Q: What is the target, and where is the site?

A: It is a heavy-metal-associated domain-containing protein from Chitinibacteraceae, possibly just one domain of it. The site spans a helix, neighbouring strands and loops.

Q: The target sequence is MYSLKVTQIGCGSCVAKINNALKALDGSAEIAIDRLAGIIQVKSDAALDEIRMKLNQIGYPTTVV

The starting binder, an antibody Fv, is VH: QVQLVQSGAEVKKPGASVKVSCKASGYTFTLIIIHWVRQAPGQGLEWMGWINLNTGETNFAQIFQGRVTLTRDTSISTAYMDLNRLKSDDTAVYYCARMTLILLPHGYVYEVVWGAGTTVTVSS VL: DIQMTQSPSSLSASVGDRVTITCQASQDVNDALNWYQQQPGKAPKLLIYDADNLQTGVPSRFSGSGSGTDFTFTISSLQPEDIGTYYCQQGRRGITFGGGTKLEIK

Folding the sequences together gives this model.
């Protein structure tokens, strides 16, 4: 279970972009988002560094919280 | 299912403070961010701020800066909203709410849960 | 702060009527615009999220459209149980609610 902070997730297409990227790494990943807090919670067998790198590539640099 | 149980009604005098609690239960692995929204009698909804129950991180609406404090007790999954220097126009129902997007293989759903509200009456 | 201007502030309509409520944001909110229904004495209930997505369990007579600054909420055929106050809410920068639309059945 990983908890990641991003600056902000301000639209539905932003959420879809995150979903597509993370599901490409792990199709069985479980993901929850609070949009205003900018928190992404991920339950996945993928490595944390892979998840963070993928999110960074699509424009969402993270910090671990 | 996630439930938010709020503390009971409060009657306060101007200049006092009030503390409203919001206990979260029934969740599994999902993120716990508690939003606070108030509604004065006969008026609309006004967002106050949020707190992350896991980290204690907070954010406030500008108009409440310096008057509202949000805290939590992780051992009992409870958020608290403290409003100080109460005025008569702080009379309102105070709601806590959880608003979480759950991502699906295609798309997402919005899991939205509101507490029943806590009536705070400020009168001299 | 992003201001939400909701119109009208109140309206009366008959069962079966098409009802339209609008919201205008002071700044671009993309599609981060939700619609809530609130019945007297109850907490708000989410109907539409991100401009045009119908919440689970909400009847299909409810719909939303728009993006950017101009948004429309529609009830295609008003039912007696639709009485209440309707709010738009932007979620792009903080949370801001519209002033509300009180809907009455005549």
């Amino acid at each position: 279970m990983y908890s990641l902070k991003v600056t902000q997730i301000g639209c539905g297409s932003c959420v879809a972009k995150i979903n597509n990227a993370l599901k490409a790494l792990d199709g069985s990943a479980e993901i929850a988002i609070d949009r205003l807090a900018g928190i992404i919670q991920v339950k996945s067998d993928a490595a944390l560094d892979e998840i963070r790198m993928k999110l960074n590539q699509i424009g969402y640099p993270t910090t671990v919280v | 299912q996630v439930q938010l149980v709020q503390s009971g009604a409060e009657v306060k005098k101007p200049g006092a403070s009030v503390k409203v609690s919001c206990k979260a239960s029934g969740y599994t692995f999902t993120l716990i961010i508690i939003h606070w929204v108030r509604q004065a009698p006969g008026q609309g909804l006004e967002w106050m701020g949020w707190i992350n129950l896991n980290t204690g991180e907070t954010n406030f609406a500008q108009i409440f800066q310096g008057r509202v404090t949000l805290t939590r007790d992780t051992s009992i999954s409870t958020a608290y909203m403290d409003l100080n220097r109460l005025k008569s126009d702080d009379t309102a129902v105070y709601y806590c709410a959880r608003m979480t997007l759950i991502l699906l293989p295609h798309g997402y759903v919005y899991e939205v849960v509101w507490g029943a509200g806590t009536t705070v009456t400020v009168s001299s | 702060d992003i201001q939400m201007t909701q119109s009208p502030s109140s309206l009366s309509a008959s069962v079966g009527d098409r009802v339209t409520i609008t919201c205008q944001a002071s700044q671009d909110v993309n599609d981060a615009l939700n619609w809530y229904q609130q019945q007297p004495g109850k907490a708000p209930k989410l109907l539409i999220y991100d401009a045009d997505n119908l919440q689970t369990g909400v009847p299909s007579r409810f719909s939303g459209s728009g993006s950017g600054t101009d948004f429309t909420f529609t009830i295609s055929s008003l039912q007696p149980e639709d009485i209440g106050t309707y709010y738009c809410q932007q979620g792009r920068r903080g949370i801001t609610f519209g002033g509300g639309t009180k809907l009455e059945i005549k």

How should I read the answers?

A: All structures and binding outcomes are computed, and none has been measured. Numbering runs sequentially along each chain, without an antibody numbering scheme.

Q: Suppose the first round introduces heavy-chain L103R. What happens to predicted binding?

A: It probably weakens sharply. Leu103, in CDR-H3, packs against the target's Val15, Asn19, Ile31 and Ile33, and forms a backbone hydrogen bond with Ile31. Arginine loses that bond and most of the packing, and sits near the target's Lys23. A positive charge seems ill suited to a greasy patch bordered by lysine.

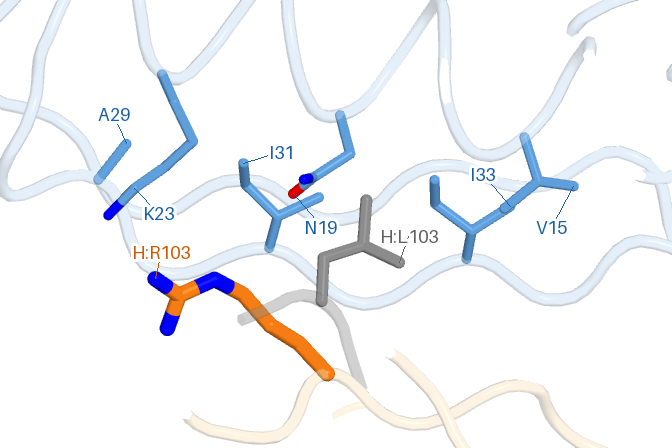
Heavy-chain L103R near target Val15, Lys23 and Ile31, with the old side chain gray, the new one orange and target residues blue. Each close-up shows one of several predicted models, with close polar atoms joined by dashes; the discussion ignores those that don't recur across predictions.

Q: True or false: compared with the current lead, light-chain R93T changes predicted binding very little.

A: True, so the starting design stays. This CDR-L3 residue only grazes the target, at Gln8 before and Leu36 after, so little seems to depend on it.

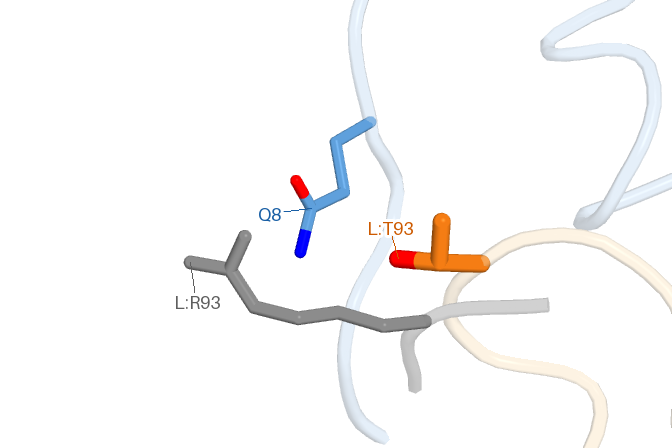
Light-chain R93T near target Gln8.

Q: Does predicted binding rise after light-chain D50W?

A: No, it falls. Asp50, in CDR-L2, forms a salt bridge with the target's Arg35. Tryptophan packs against Gly12, Val15 and Arg35, and light-chain Asp31 takes over the bridge, but heavy-chain His35 loses its hydrogen bond to the target's Asp34. The bulk may unsettle the surrounding fit.

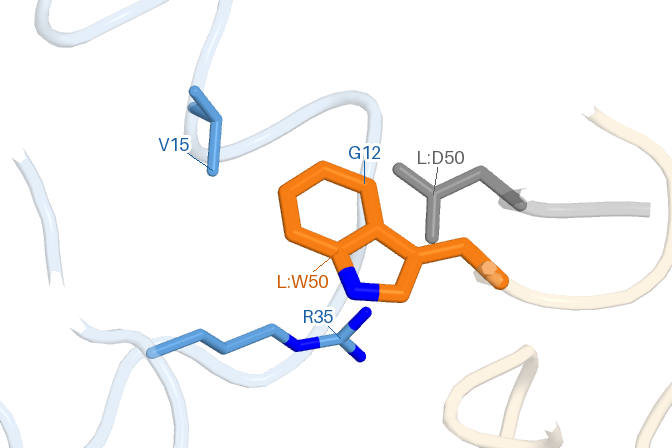
Light-chain D50W beside target Gly12, Val15 and Arg35.

Q: Is the binder improved by heavy-chain I33K?

A: It appears not; predicted binding is much worse. Ile33, in CDR-H1, rests against the target's Asp34 and Ala37. Lysine might seem a partner for that aspartate, but no reliable bound arrangement emerges. A long, charged side chain may not fit here.

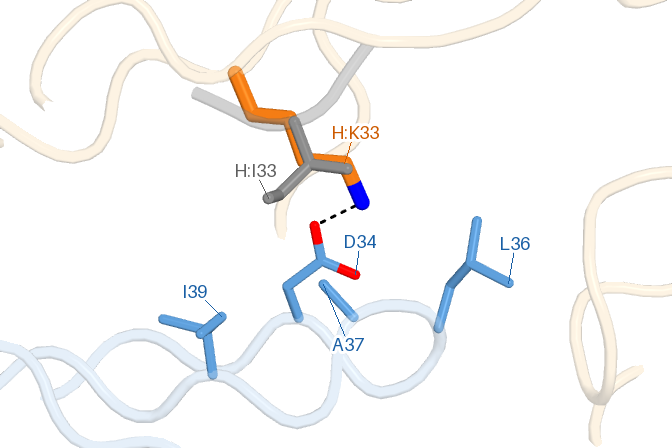
Heavy-chain I33K near target Asp34, Ala37 and Ile39.

Q: Is binding better after heavy-chain L101I with light-chain N30D and R92Y, or not?

A: Not better; it is predicted to be about the same. Ile101 keeps leucine's packing on the target's Val15, Ile33 and Arg35, and its backbone bond to Ile33. Asp30 touches the target's Cys11 as asparagine does, while Tyr92 trades a backbone hydrogen bond to Gln8 for packing on Gly10.

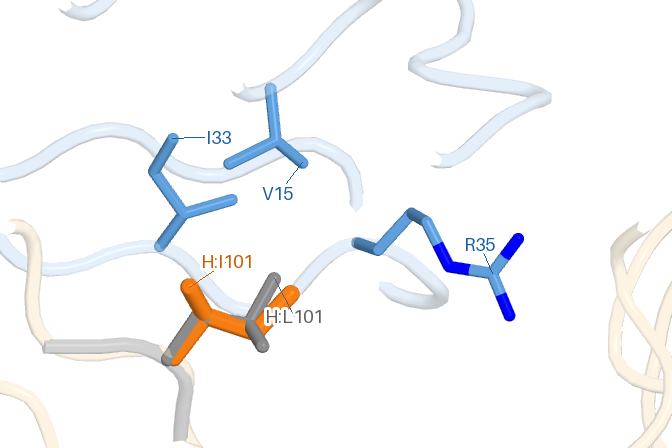
Heavy-chain L101I beside target Val15, Ile33 and Arg35.

Q: Suppose heavy-chain L101A comes with light-chain D50Q and G94F. What happens?

A: Binding probably weakens a great deal. Ala101 keeps its backbone bond but loses its packing, Gln50 reduces the salt bridge with the target's Arg35 to a hydrogen bond, and Phe94, like glycine, only brushes Leu36. Light-chain Asp31 picks up the bridge, but heavy-chain His35 again loses its bond to the target's Asp34. This round cannot single out a cause.

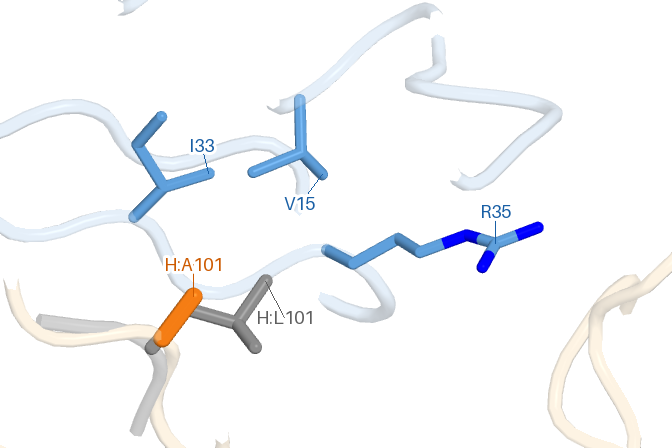
Heavy-chain L101A near target Val15, Ile33 and Arg35.

Q: True or false: heavy-chain L101A alone changes predicted binding very little.

A: True. The packing disappears, but the backbone bond to the target's Ile33 survives and may matter more than the side chain. The previous loss therefore seems to require one or both light-chain mutations.

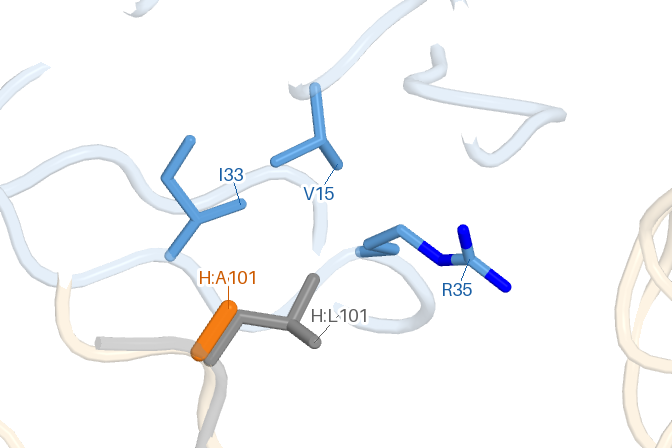
Heavy-chain L101A with target Val15, Ile33 and Arg35.

Q: Does predicted binding rise after heavy-chain I33D, W50F and I102W?

A: No, it falls. Phe50 keeps tryptophan's contact with the target's Ala37, and Trp102 turns a faint touch into packing on Ala32. Asp33, however, loses Ala37 and puts a negative charge beside the target's Asp34, while heavy-chain His35 loses its hold on Asp34 and Leu36. Repulsion is plausible, though not isolated.

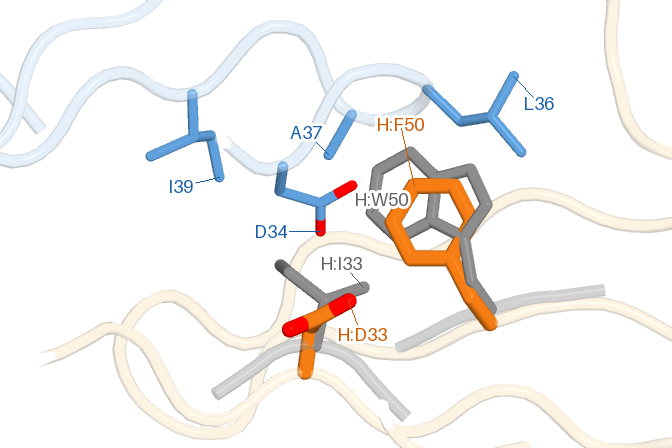
Heavy-chain I33D and W50F near target Asp34, Leu36 and Ala37.

Q: Is the binder improved by heavy-chain L31N and I33F with light-chain R93P?

A: It appears not; predicted binding drops steeply. Asn31 trades packing on the target's Ile39 and Gln41 for a hydrogen bond to Ser3, while Pro93 stays peripheral. Phe33 leaves Asp34 and Ala37 for Ser3, Ile39, Gln41 and Val65, and heavy-chain Glu57 loses its salt bridge to the target's Lys5. The ring may push the binder out of position, though the mutations share the outcome.

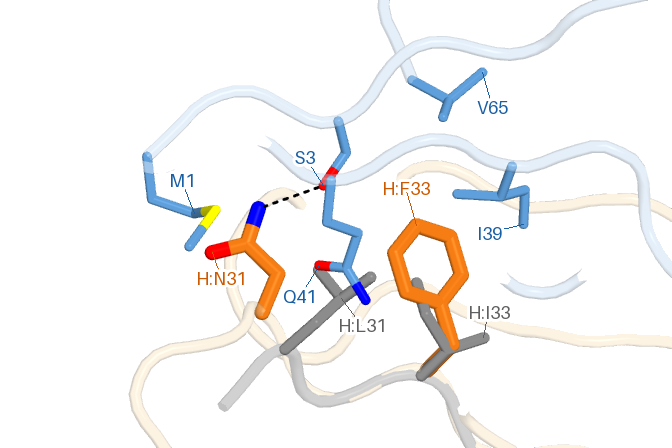
Heavy-chain I33F and L31N near target Ser3, Ile39 and Gln41, with the old binder overlaid on the new pose.

Q: Is binding better after heavy-chain I33W, or not?

A: It is predicted to be far worse. Where isoleucine fits against the target's Asp34 and Ala37, tryptophan yields no dependable model of the complex. With the lysine and phenylalanine results, this suggests limited room.

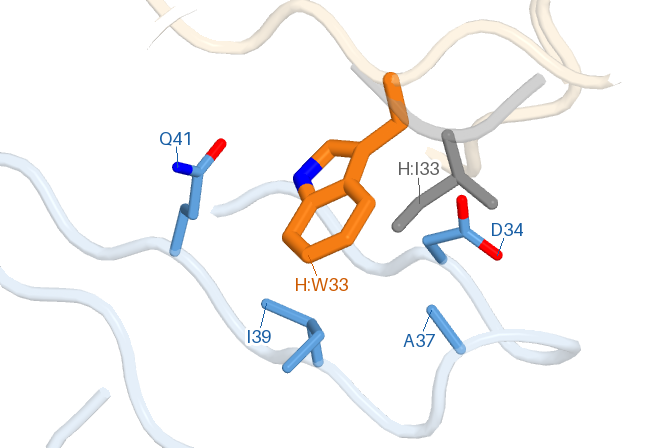
Heavy-chain I33W near target Asp34, Ala37 and Ile39.

Q: Suppose we consider heavy-chain L103Y and Y108E with light-chain A32Q. What happens?

A: Binding probably weakens. Tyr103 keeps only the target's Val15 and, like arginine, loses the backbone bond to Ile31. Glu108 gives up tyrosine's contact with Val15, while Gln32 gains packing on Arg35. Position 103 may need leucine's shape, but the effects are not separated here.

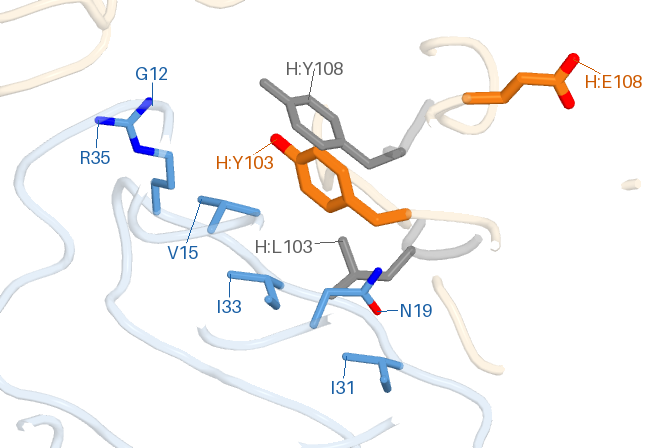
Heavy-chain L103Y and Y108E near target Val15, Asn19 and Ile31.

Q: True or false: heavy-chain Y108Q changes predicted binding very little.

A: True. Glutamine also lets go of the target's Val15, and heavy-chain Leu104 and Gly107 lose backbone bonds to Asn19, with some packing gained elsewhere. The tyrosine looks dispensable, which adds to the suspicion on L103Y.

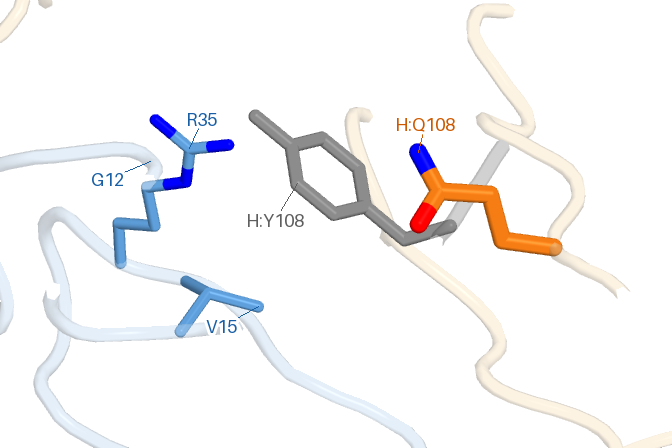
Heavy-chain Y108Q near target Gly12, Val15 and Arg35.

Q: Does predicted binding rise after light-chain A32L?

A: Yes, it rises, and this becomes the current lead. Alanine, in CDR-L1, scarcely reaches the target's Gly10 and Arg35; leucine packs on both, probably filling a gap. Light-chain Asn30 swaps its Cys11 contact for a hydrogen bond to Gly10's backbone, although CDR-H3 loses backbone bonds to the target's Asn19 and Lys23.

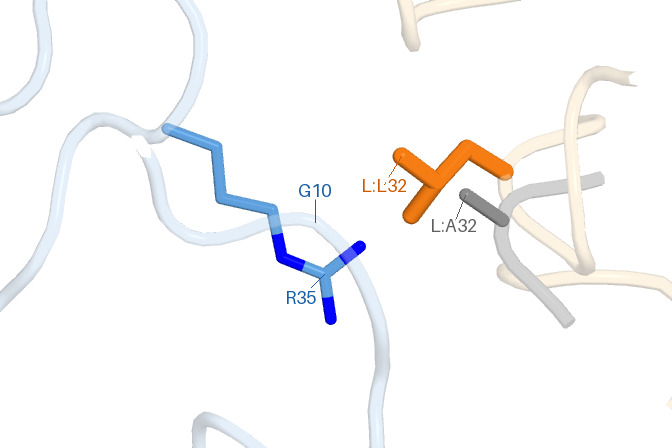
Light-chain A32L beside target Gly10 and Arg35.

Q: Is this new lead improved by heavy-chain I33V?

A: It appears not; predicted binding hardly moves. Valine keeps the target's Asp34 and Ala37 but misses Ile39, which isoleucine reaches in this lead. A compact, branched hydrophobic residue seems sufficient.

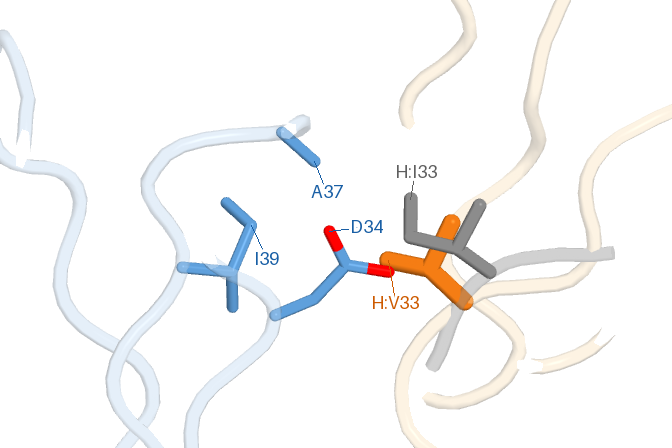
Heavy-chain I33V beside target Asp34, Ala37 and Ile39.

Q: Is binding better after heavy-chain E57P, or not?

A: Not better; the prediction is essentially unchanged. This CDR-H2 residue loses its salt bridge to the target's Lys5, and proline merely skims Val65. The bridge may add little, as is common when water competes for the charges.

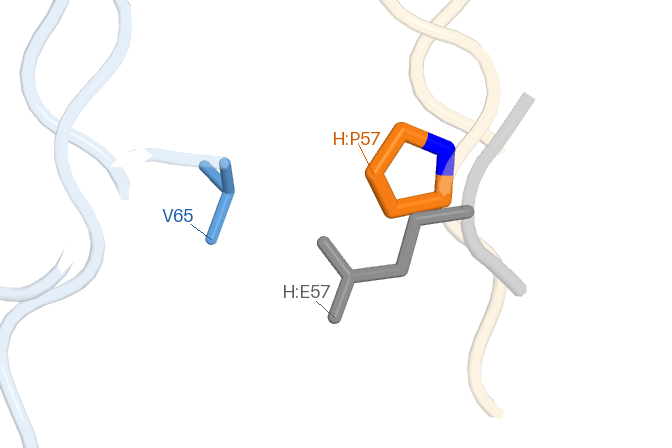
Heavy-chain E57P near target Val65, with the old binder overlaid on the new pose.

Q: Suppose light-chain N30D is introduced alone. What happens to predicted binding?

A: Probably very little. Aspartate gives up the hydrogen bond to the target's Gly10 and rests on Cys11. That bond therefore seems unlikely to explain the gain from A32L.

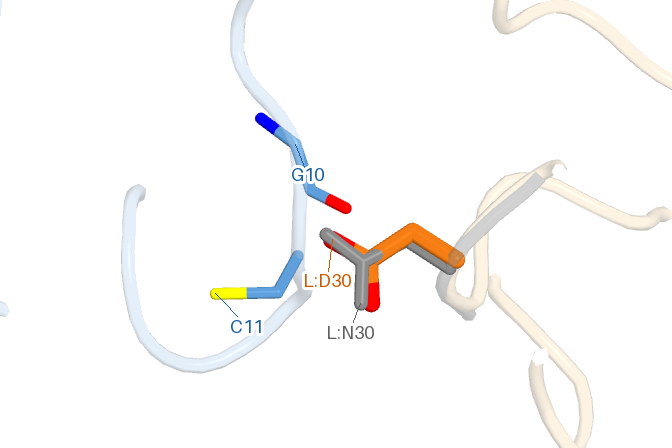
Light-chain N30D near target Gly10 and Cys11, with the old binder overlaid on the new pose.

Q: True or false: heavy-chain L31N and I33V with light-chain G91Y change predicted binding very little.

A: False; predicted binding improves, and all three join the current lead. Position 31 now has no stable contact as either residue, and Val33 keeps the target's Asp34, Ala37 and Ile39. Tyr91, in CDR-L3, packs on Arg35 and Leu36, where glycine has no lasting contact, although light-chain Leu32 releases Arg35. Heavy-chain Tyr27 also gains hydrogen bonds to the target's Glu30 and Lys43. An aromatic ring suits both arginine and leucine, making Tyr91 a plausible contributor, but no round isolates it.

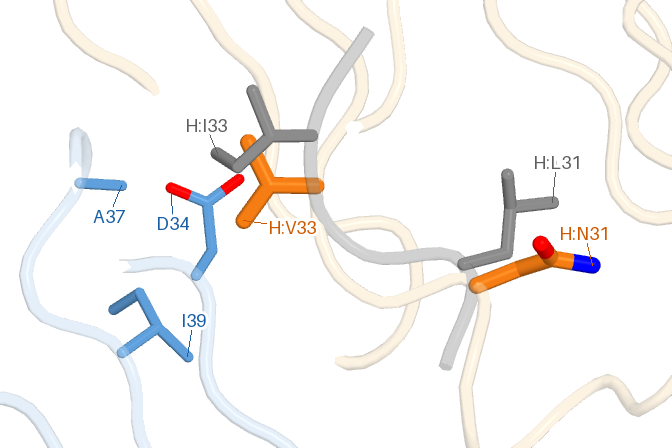
Heavy-chain I33V and L31N near target Asp34, Ala37 and Ile39.

Q: Does predicted binding rise after heavy-chain T100L with light-chain R93T and G94Q?

A: No, it stays flat, so these are not kept. Leu100 packs on the target's Ala32, Ile33 and Asp34, where threonine makes only faint contact, and Thr93 and Gln94 just reach Leu36. The binder shifts, gaining contacts at Ser3 and Ile39 but losing heavy-chain Tyr27's hydrogen bonds. The gains and losses may cancel.

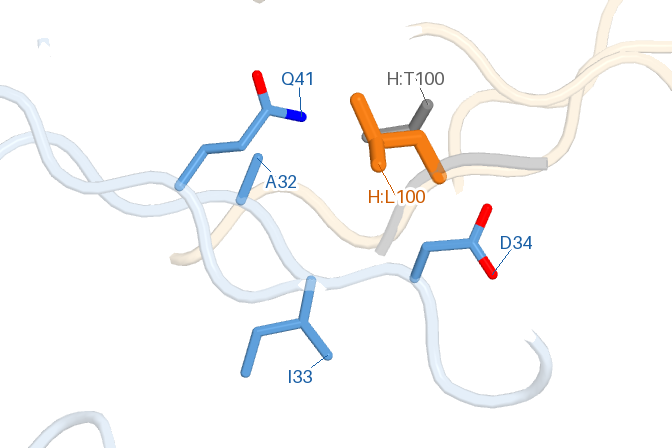
Heavy-chain T100L beside target Ala32, Ile33 and Asp34.

Q: Which design is best overall?

A: The one with heavy-chain L31N and I33V and light-chain A32L and G91Y. It has a confidently modelled interface and is predicted to bind far better than the start.

Its sequence is VH: QVQLVQSGAEVKKPGASVKVSCKASGYTFTNIVIHWVRQAPGQGLEWMGWINLNTGETNFAQIFQGRVTLTRDTSISTAYMDLNRLKSDDTAVYYCARMTLILLPHGYVYEVVWGAGTTVTVSS VL: DIQMTQSPSSLSASVGDRVTITCQASQDVNDLLNWYQQQPGKAPKLLIYDADNLQTGVPSRFSGSGSGTDFTFTISSLQPEDIGTYYCQQYRRGITFGGGTKLEIK

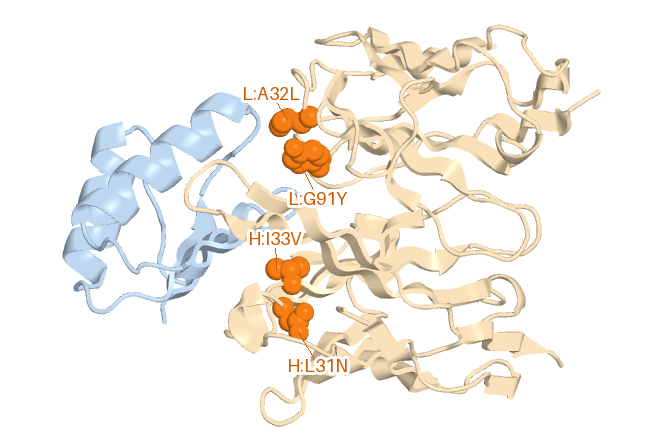
The final complex, with the target pale blue, the binder pale orange and side chains that differ from the start as orange spheres.

Q: What does this target want from a binder?

A: The predictions favor CDR-H3 backbone pairing with the target's Ile31 and Ile33, with leucine at heavy-chain 103 and latitude at 101 and 108. They favor isoleucine or valine at heavy-chain 33, beside His35 and its bond to the target's Asp34. Heavy-chain Tyr27 and Phe29 also cover the strands around Glu30, Gln41 and Lys43, though neither is varied.

Around the target's Arg35, they favor keeping light-chain Asp50 and filling space with light-chain Leu32 and, less certainly, Tyr91. They disfavor bulky or charged residues at heavy-chain 33, arginine and perhaps tyrosine at heavy-chain 103, and tryptophan at light-chain 50. The substitutions tried at heavy-chain 57 and light-chain 30 and 93 offer no predicted gain.